# Tuning a minibinder against a zinc/iron-chelating domain protein

The target is a zinc/iron-chelating domain-containing protein from Desulfobacterales, or possibly one domain of it. Its binding site is largely helical and combines nonpolar side chains with histidines and charged residues. The binder has 63 residues. All structures and binding effects described here are computed, not measured.

Target sequence: MNKTETELVLKNYTAFLKRIDKHIQRVRENYSDKIYCKKGCDSCCRFLNLFPVEAFALSAAFLKLDKSSQATSHLTLPDVIPSELGKKACPLLINKKCILYGARPIICRTHGFPIYIEKDGEPMVDFCPKNFKDVTSFSRDALLSLEHLNTMLTAINTHFLESIETKNPLPDRIPISQALPMIERLYPRE

Starting binder: MKSIIEYIIRYPFDDDDDDDDDDNYLRLVEKGEVEDADKKVEKFVEFLKKNGVNAKIVGKKEL

This is the structural model for those sequences.
Amino acid sequence: MNKTETELVLKNYTAFLKRIDKHIQRVRENYSDKIYCKKGCDSCCRFLNLFPVEAFALSAAFLKLDKSSQATSHLTLPDVIPSELGKKACPLLINKKCILYGARPIICRTHGFPIYIEKDGEPMVDFCPKNFKDVTSFSRDALLSLEHLNTMLTAINTHFLESIETKNPLPDRIPISQALPMIERLYPRE
Amino acid sequence: MKSIIEYIIRYPFDDDDDDDDDDNYLRLVEKGEVEDADKKVEKFVEFLKKNGVNAKIVGKKEL
Repeated sequence: MNKTETELVLKNYTAFLKRIDKHIQRVRENYSDKIYCKKGCDSCCRFLNLFPVEAFALSAAFLKLDKSSQATSHLTLPDVIPSELGKKACPLLINKKCILYGARPIICRTHGFPIYIEKDGEPMVDFCPKNFKDVTSFSRDALLSLEHLNTMLTAINTHFLESIETKNPLPDRIPISQALPMIERLYPRE
Repeated sequence: MKSIIEYIIRYPFDDDDDDDDDDNYLRLVEKGEVEDADKKVEKFVEFLKKNGVNAKIVGKKEL
């Protein structure tokens, strides 16, 4: 699979990420003195289990790195058992920085910001405890619905899976430690 | 008779909906019989609607 084909199968995902980044930028501007989150903060960088489209996008971004950067990354990380998900640090952190910051999955972009969740019919707003410390309420346009994010990502991932050809079905989720080599494993060079 | 059909789906991102730029579109490309492709895209849009995303088909083009 060449670079142009890779970009085509990721088009919906990258457009959705761009729209989310636009929302996040608006919140940063409206709450500029209330946000601790910045490039280099690693306090919420945990080991994730990804949708295939998210893992594929990380793999594509990894292949765009120069060869020296690729060579210093460890592609063969051990699998993480399900009970360890969310507990271990993200394997993409090197010297407290994400090596693929620009290609971060949705949760990495949104976790620190106000997320609307409905639990047992009770509305809740979740965000990083380092952010919004003196904020008692959020304007409606500052919220992202967790249900909306999951619905869109599920739909985008479903169509993504229909758009690629693989020898074997992909698992529903891919550990982030297995994301970087994904494209080369699916489409090896002869 | 197999075709390659492109569908453009518009969706609202949030309740404000005051920003209608390129990021609010999905591009679905389906291969196969046109009737089967239409049915798949209709199911895709219905999934979004059932989950509160009022999406609409706004374009269809055979490639």

One side of the site runs from target Leu8 to Arg26 and is rich in lysine and arginine; the other runs from Asp141 to Glu162. The binder meets them with an aspartate-rich loop, its second strand, and its first helix with the loop that follows. Each step mutates the template, meaning the best binder so far, and is judged against it.

## Step 1: Phe13Gly/Glu30Leu

With Phe13Gly/Glu30Leu, predicted binding is greatly reduced. Binder Phe13, in the loop, lies against target Phe16, Arg19, Ile20, His23 and Leu144, while strand residue Glu30 sits near the like charge of target Glu162. The variant cannot be placed reliably. Losing the aromatic ring plausibly costs more than any relief of repulsion returns.

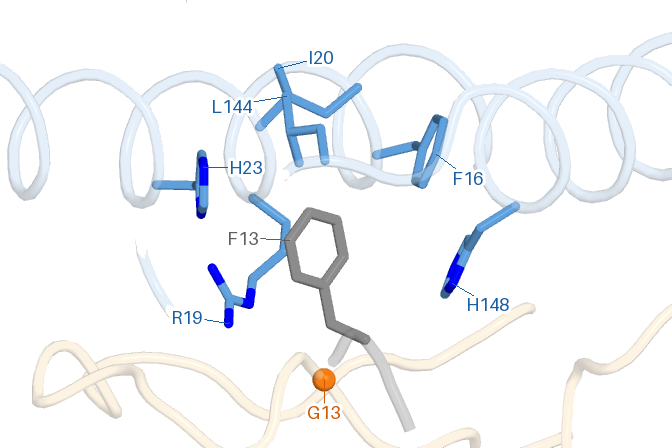
Phe13Gly, overlaid on the template's pose near target Phe16, Arg19, Ile20 and Leu144, with the old side chain gray, the new orange and target residues blue. Here and below, any dashes link polar atoms that lie close in one sampled model; a bond that most other predictions lack is treated as absent in the text.

## Step 2: Tyr11Ile/Phe47Gln

The Tyr11Ile/Phe47Gln variant is far inferior by the score. At binder loop position 11, isoleucine keeps target Met152 but trades Phe16 for Arg19, to which its backbone hydrogen-bonds. In the helix, Gln47 touches target Ala155 and Thr158 instead of Thr154 and Ala155. The binder shifts, perhaps because two broad aromatic surfaces disappear together.

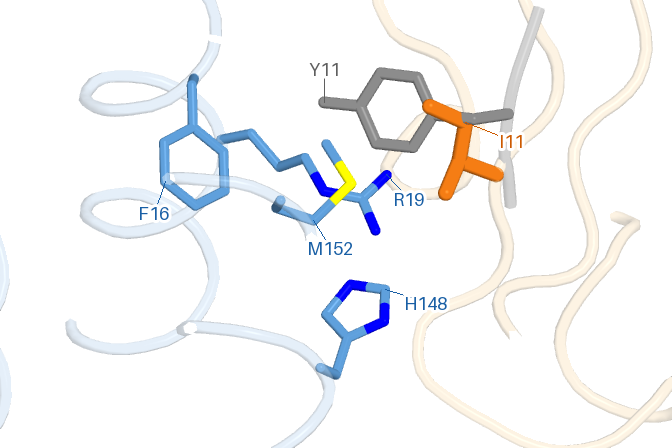
Tyr11Ile beside target Phe16, Arg19, His148 and Met152.

## Step 3: Tyr11Ile/Leu28Met

Predicted affinity is much lower for Tyr11Ile/Leu28Met. The binder loses the tyrosine that covers target Phe16 and Met152, and a flexible methionine replaces the strand leucine against target His159. No dependable pose emerges. Tyr11Ile is shared with step 2, which casts suspicion on it without clearing its partners.

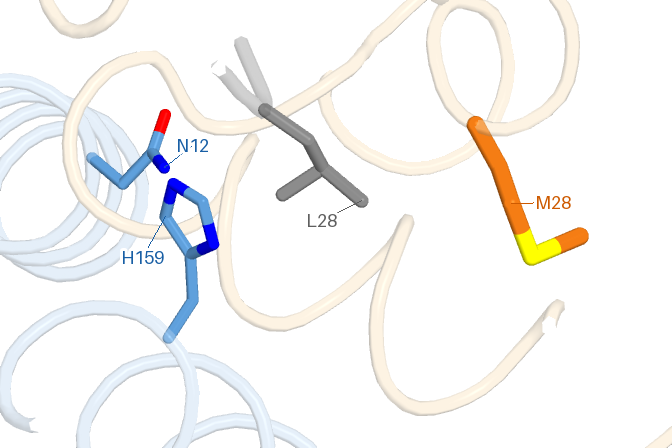
Leu28Met, overlaid on the template's pose, with target Asn12 and His159.

## Step 4: Tyr25Gln/Asn51Gln

Tyr25Gln/Asn51Gln is expected to reduce affinity sharply. Binder strand position 25 only grazes target Asn12 with either side chain, and helix position 51 still rests on target Thr151. Elsewhere, binder Phe47 loses target Thr154, while binder Pro12 gains a backbone hydrogen bond to target His148. These small changes do not explain so large a loss.

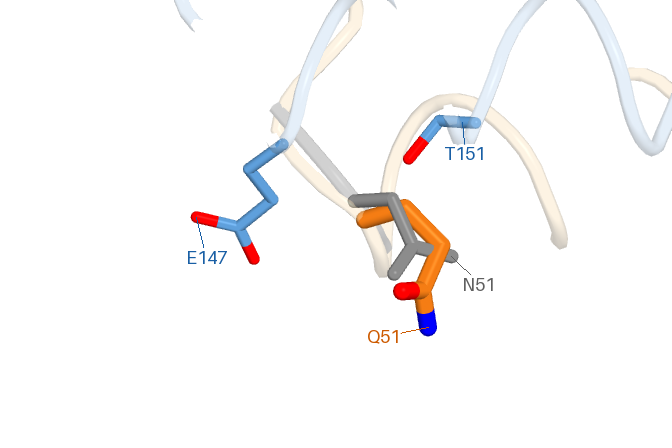
Asn51Gln beside target Glu147 and Thr151.

## Step 5: Lys50Ser/Val53Ile

With Lys50Ser/Val53Ile, predicted binding is improved, and the variant becomes the template. Binder helix position 50 has no persistent target contact before or after. In the following loop, Ile53 meets the same target residues as valine: His148, Thr151 and Met152. Its extra methyl group may fill that patch more snugly, although neither mutation is tested alone.

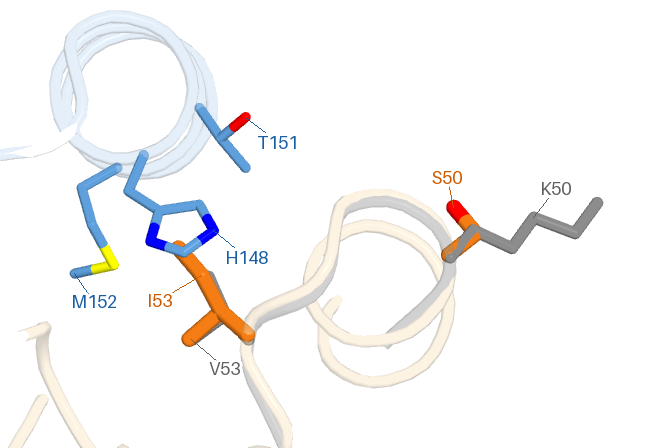
Val53Ile and Lys50Ser, with target His148, Thr151 and Met152.

## Step 6: Asp23Tyr/Phe47Leu

Asp23Tyr/Phe47Leu lowers predicted affinity substantially. In the template, binder loop residue Asp23 lies against target Arg19, and Phe47 spans target Thr151, Thr154 and Ala155. The variant's position is uncertain. Leucine may cover that helical face less fully, or tyrosine may be too bulky for the loop.

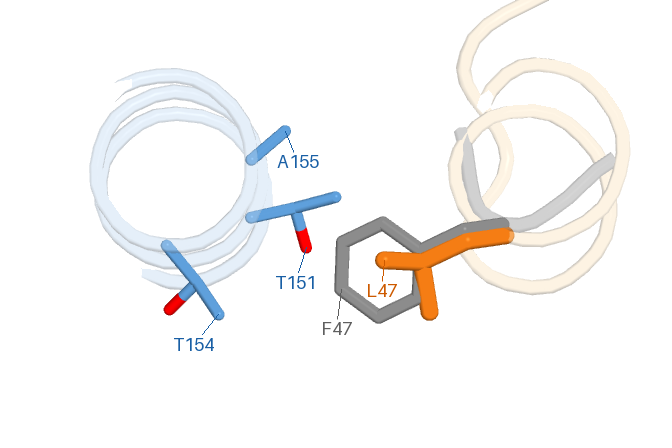
Phe47Leu with target Thr151, Thr154 and Ala155.

## Step 7: Asp15Glu/Asn51Ser

By the score, Asp15Glu/Asn51Ser is markedly inferior. Binder loop residue Asp15 forms salt bridges with target Arg19 and Arg26, hydrogen-bonds to His23 and touches Asp141. Glutamate holds none of these, although binder Asp17 picks up the bridge to Arg19. Ser51 remains on target Thr151. The network apparently depends on side-chain length as well as charge.

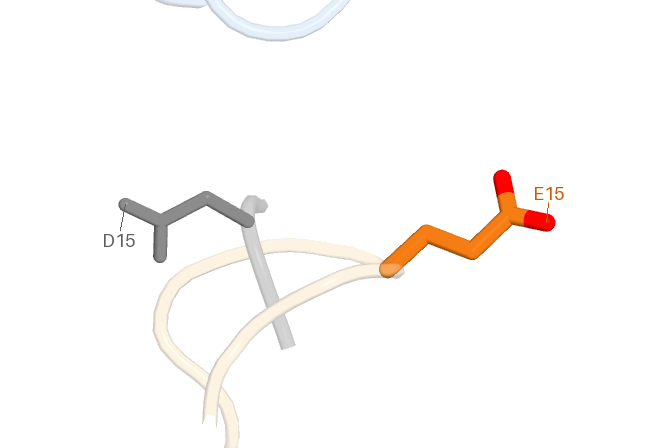
Asp15Glu, with the old binder overlaid on the new pose and no target residue near enough to draw.

## Step 8: Leu48Arg/Ile53Asp

Predicted binding falls steeply with Leu48Arg/Ile53Asp. Binder helix residue Leu48 lightly brushes target Thr151, Met152 and Ala155, while Ile53 sits on target His148, Thr151 and Met152. No trustworthy pose is found. Both mutations bring charge to a largely nonpolar contact, where shedding water is probably costly.

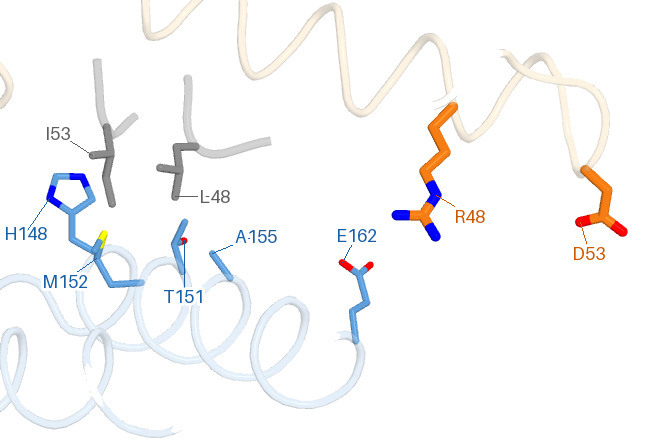
Leu48Arg and Ile53Asp, overlaid on the template's pose near target His148, Thr151, Met152 and Ala155.

## Step 9: Tyr11Glu/Leu28Phe

Tyr11Glu/Leu28Phe has lower predicted affinity. Binder Glu11 retains tyrosine's contact with target Met152 and adds a salt bridge to Arg19 and a hydrogen bond to His148. Phe28 reaches target Asn12 as well as His159. However, the binder shifts: its Asn24 loses a hydrogen bond to target Arg19, and its Leu26 leaves target Asn12. New contacts may thus come at the expense of established ones.

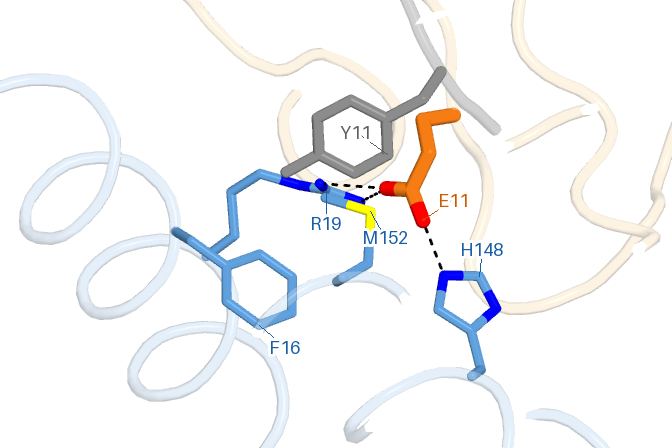
Tyr11Glu beside target Phe16, Arg19, His148 and Met152.

## Step 10: Leu26Ala/Lys40Leu

A large loss of affinity is predicted for Leu26Ala/Lys40Leu. Binder Leu26 projects from the strand onto target Asn12, Met152 and Ile156, whereas helix residue Lys40 scarcely reaches target Glu162. The variant has no well-defined placement. Truncating the leucine, which should leave a hydrophobic gap, is the likelier cause.

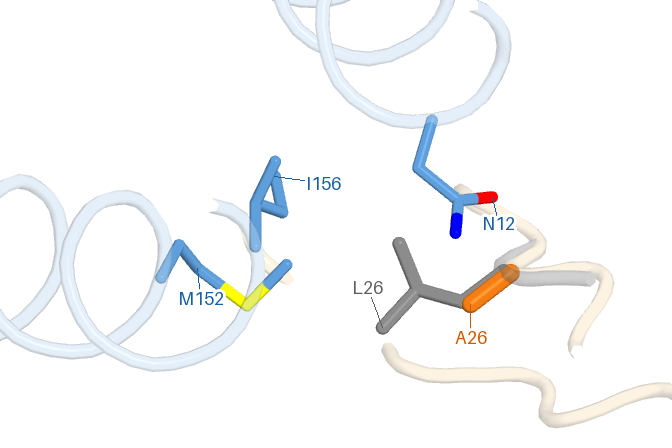
Leu26Ala, overlaid on the template's pose, with target Asn12, Met152 and Ile156.

## Step 11: Leu28Val/Phe47Tyr

With Leu28Val/Phe47Tyr, predicted binding is reduced. Binder Val28 still meets target His159, but neighbouring Arg27 no longer lies against target Lys11. Tyr47 keeps target Thr151 and Ala155 and loses Thr154. The shorter strand residue or the added hydroxyl could each disturb the fit.

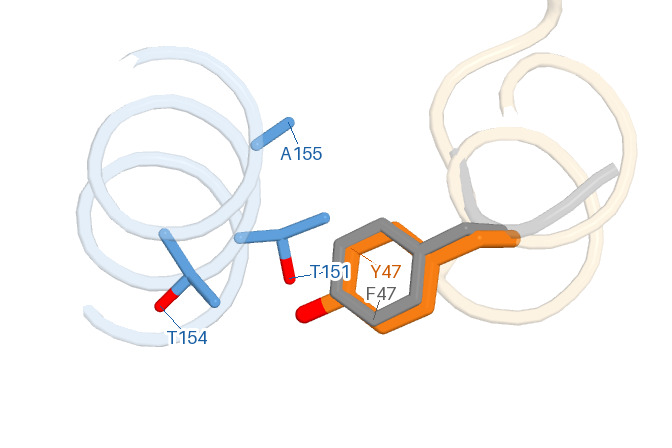
Phe47Tyr beside target Thr151, Thr154 and Ala155.

## Step 12: Tyr11Asp/Ile53Val

The Tyr11Asp/Ile53Val variant is greatly inferior by the score. Both original binder side chains contact target Met152, with Ile53 also covering His148 and Thr151, and the variant yields no credible pose. Because the starting binder accommodates Val53, the small, charged Asp11 is the stronger suspect.

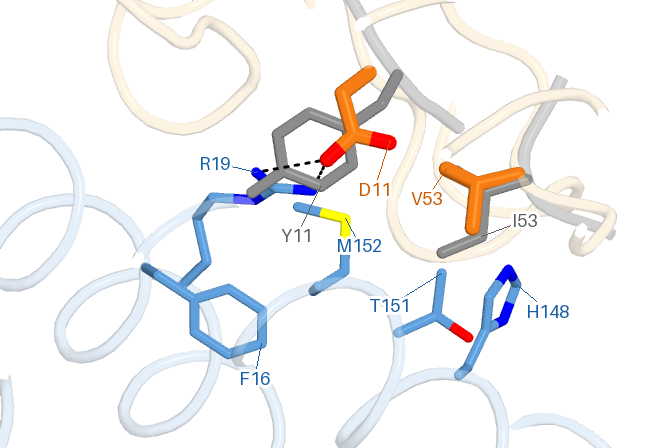
Ile53Val and Tyr11Asp near target Phe16, Arg19, His148, Thr151 and Met152.

## Step 13: Asp17Val/Asp23Gln

Asp17Val/Asp23Gln is expected to enhance affinity, and both mutations pass into the template. Binder Asp17 has no lasting target contact, whereas Val17 rests against target Arg26. Position 23 moves from target Arg19 to Lys22, and binder Asp14 gains packing against target His148. Arginine and lysine offer nonpolar stems as well as charge, and removing two carboxylates may also ease repulsion within the acidic loop.

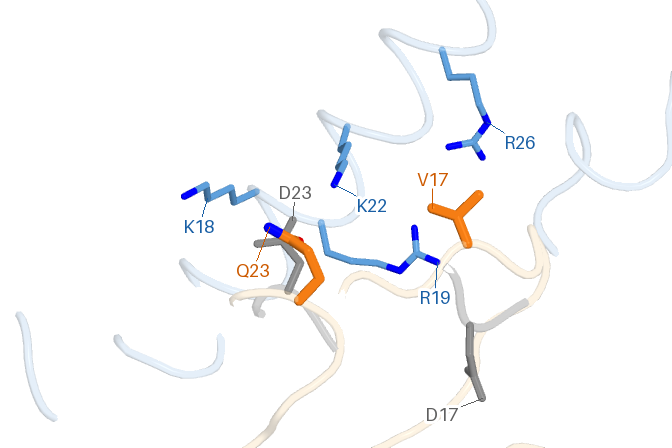
Asp23Gln and Asp17Val with target Lys18, Arg19, Lys22 and Arg26.

## Step 14: Asp14Leu/Leu26Ala

Predicted affinity drops heavily with Asp14Leu/Leu26Ala. Binder loop residue Asp14 lies against target Leu144 and hydrogen-bonds to His148 and the Ser145 backbone; leucine cannot make those side-chain bonds and meets target Asp141 instead. Ala26 loses target Met152 and Ile156 and only skims Asn12. The binder shifts, and its Phe13 leaves target His148, Leu149 and Met152, suggesting that these anchors support one another.

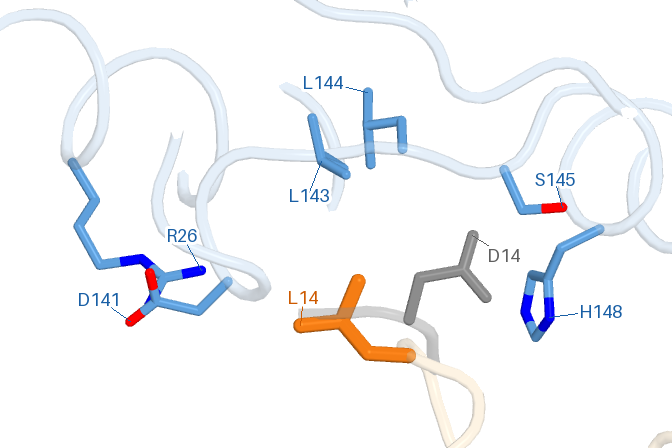
Asp14Leu near target Asp141, Leu144, Ser145 and His148.

## Step 15: Gln23Val/Leu28Val

Gln23Val/Leu28Val is predicted to bind much more weakly. Binder position 23 exchanges target Lys22 for Arg19, and position 28 stays on target His159. The contacts leave the size of the loss unexplained, although Leu28Val also accompanies the decline in step 11.

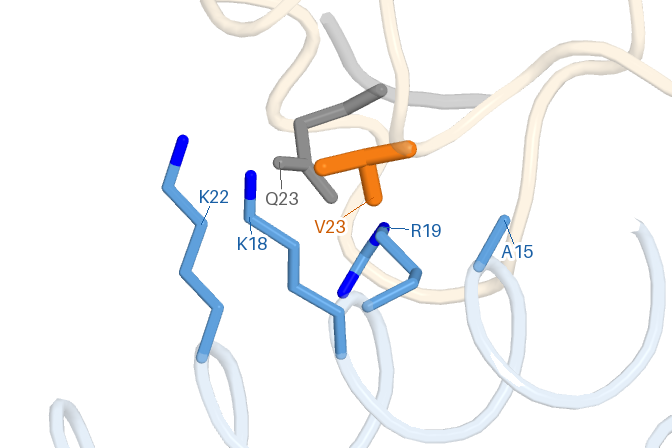
Gln23Val beside target Ala15, Lys18, Arg19 and Lys22.

## Step 16: Phe44Tyr/Phe47Thr

For Phe44Tyr/Phe47Thr, predicted binding is severely reduced. In the binder helix, Tyr44 keeps phenylalanine's contact with target Ala155 and adds a hydrogen bond to its backbone. Thr47, however, no longer holds target Thr151, Thr154 or Ala155. The new bond and a salt bridge from binder Lys40 to target Glu162 apparently cannot compensate for the missing ring.

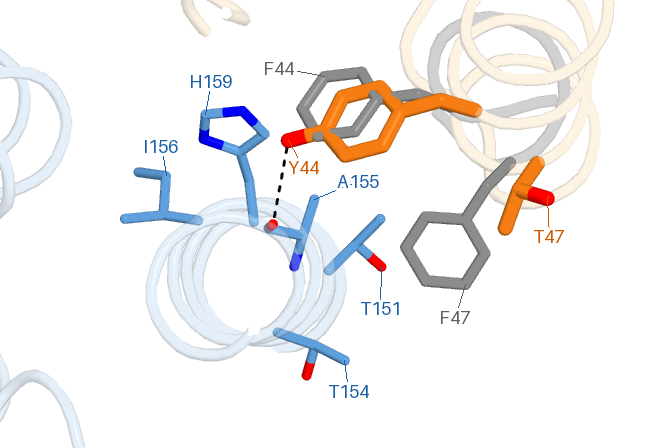
Phe44Tyr and Phe47Thr near target Thr151, Thr154, Ala155 and His159.

## Step 17: Gln23Asp/Glu30Leu

Gln23Asp/Glu30Leu leaves predicted binding essentially unchanged, so the template stands. Binder Asp23 touches target Lys18 and Arg19 and forms salt bridges with Lys18 and Lys22, where glutamine simply rests on Lys22. Leu30 removes the like charge near target Glu162 and just reaches His159. Exposed charge interactions may be worth little here, or the mutations may offset each other. The result also points toward Phe13Gly as the main problem in step 1.

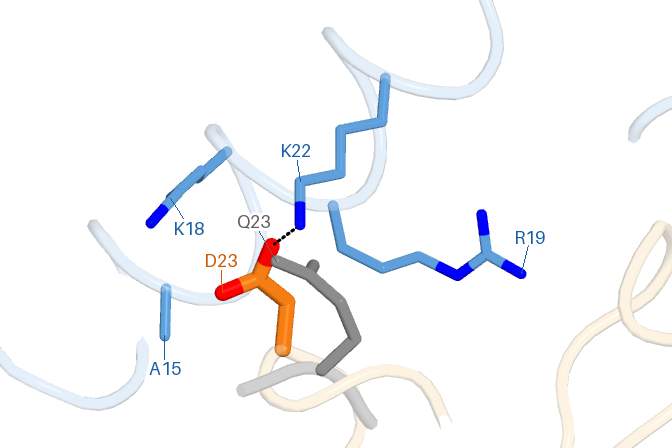
Gln23Asp with target Ala15, Lys18, Arg19 and Lys22.

## Step 18: Gln23Ala/Val29Asn

Gln23Ala/Val29Asn is inferior by the score. Binder Ala23 contacts target Lys18 and Arg19 instead of Lys22. In the strand, Asn29 loses the backbone hydrogen bond that Val29 makes to target His159 and only brushes that residue and Leu8. Asparagine favors strands less than valine does, which may matter more than the new contacts of binder Glu30 and Phe44 with target His159.

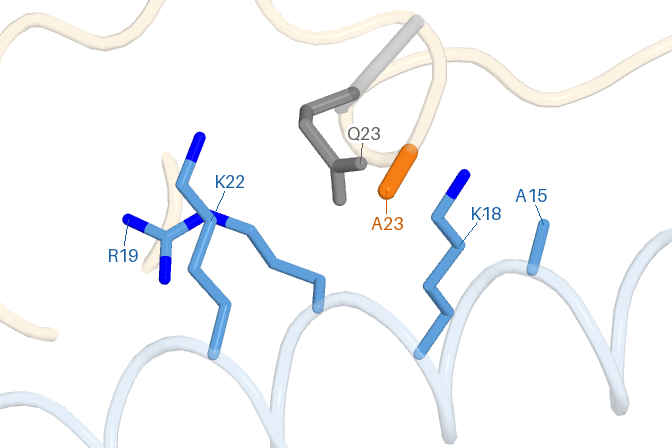
Gln23Ala near target Ala15, Lys18, Arg19 and Lys22.

## The final design and what the target favors

The best design is the template from step 13, carrying Asp17Val/Asp23Gln/Lys50Ser/Val53Ile. Its interface is modelled with confidence, and its predicted affinity is higher than that of the starting binder.

Final binder: MKSIIEYIIRYPFDDDVDDDDDQNYLRLVEKGEVEDADKKVEKFVEFLKSNGINAKIVGKKEL

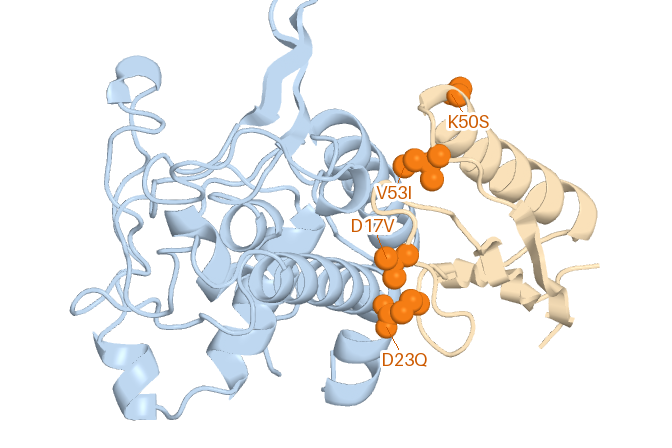
The final complex, with the target pale blue, the binder pale orange and side chains that differ from the start as orange spheres.

Because the mutations come in pairs, preferences at single positions are inferences. The predictions favor a hydrophobic centre, with binder Phe13 against target Phe16, Ile20, Leu144, Leu149 and Met152, and binder Tyr11, Leu26 and Ile53 also converging on Met152. Binder Phe47 covers target Thr151, Thr154 and Ala155, flanked by Phe44 and Asn51, while binder Leu28 and Val29 hold target His159.

In the loop, the predictions favor short carboxylates at binder positions 14 and 15: Asp14 for target Ser145 and His148, and Asp15 for target Arg19, His23 and Arg26. Valine suits binder position 17, and either glutamine or aspartate appears acceptable at 23. They argue against shrinking the nonpolar anchors, bringing charge to binder positions 48 and 53, lengthening Asp15, or giving up established packing for an extra polar contact.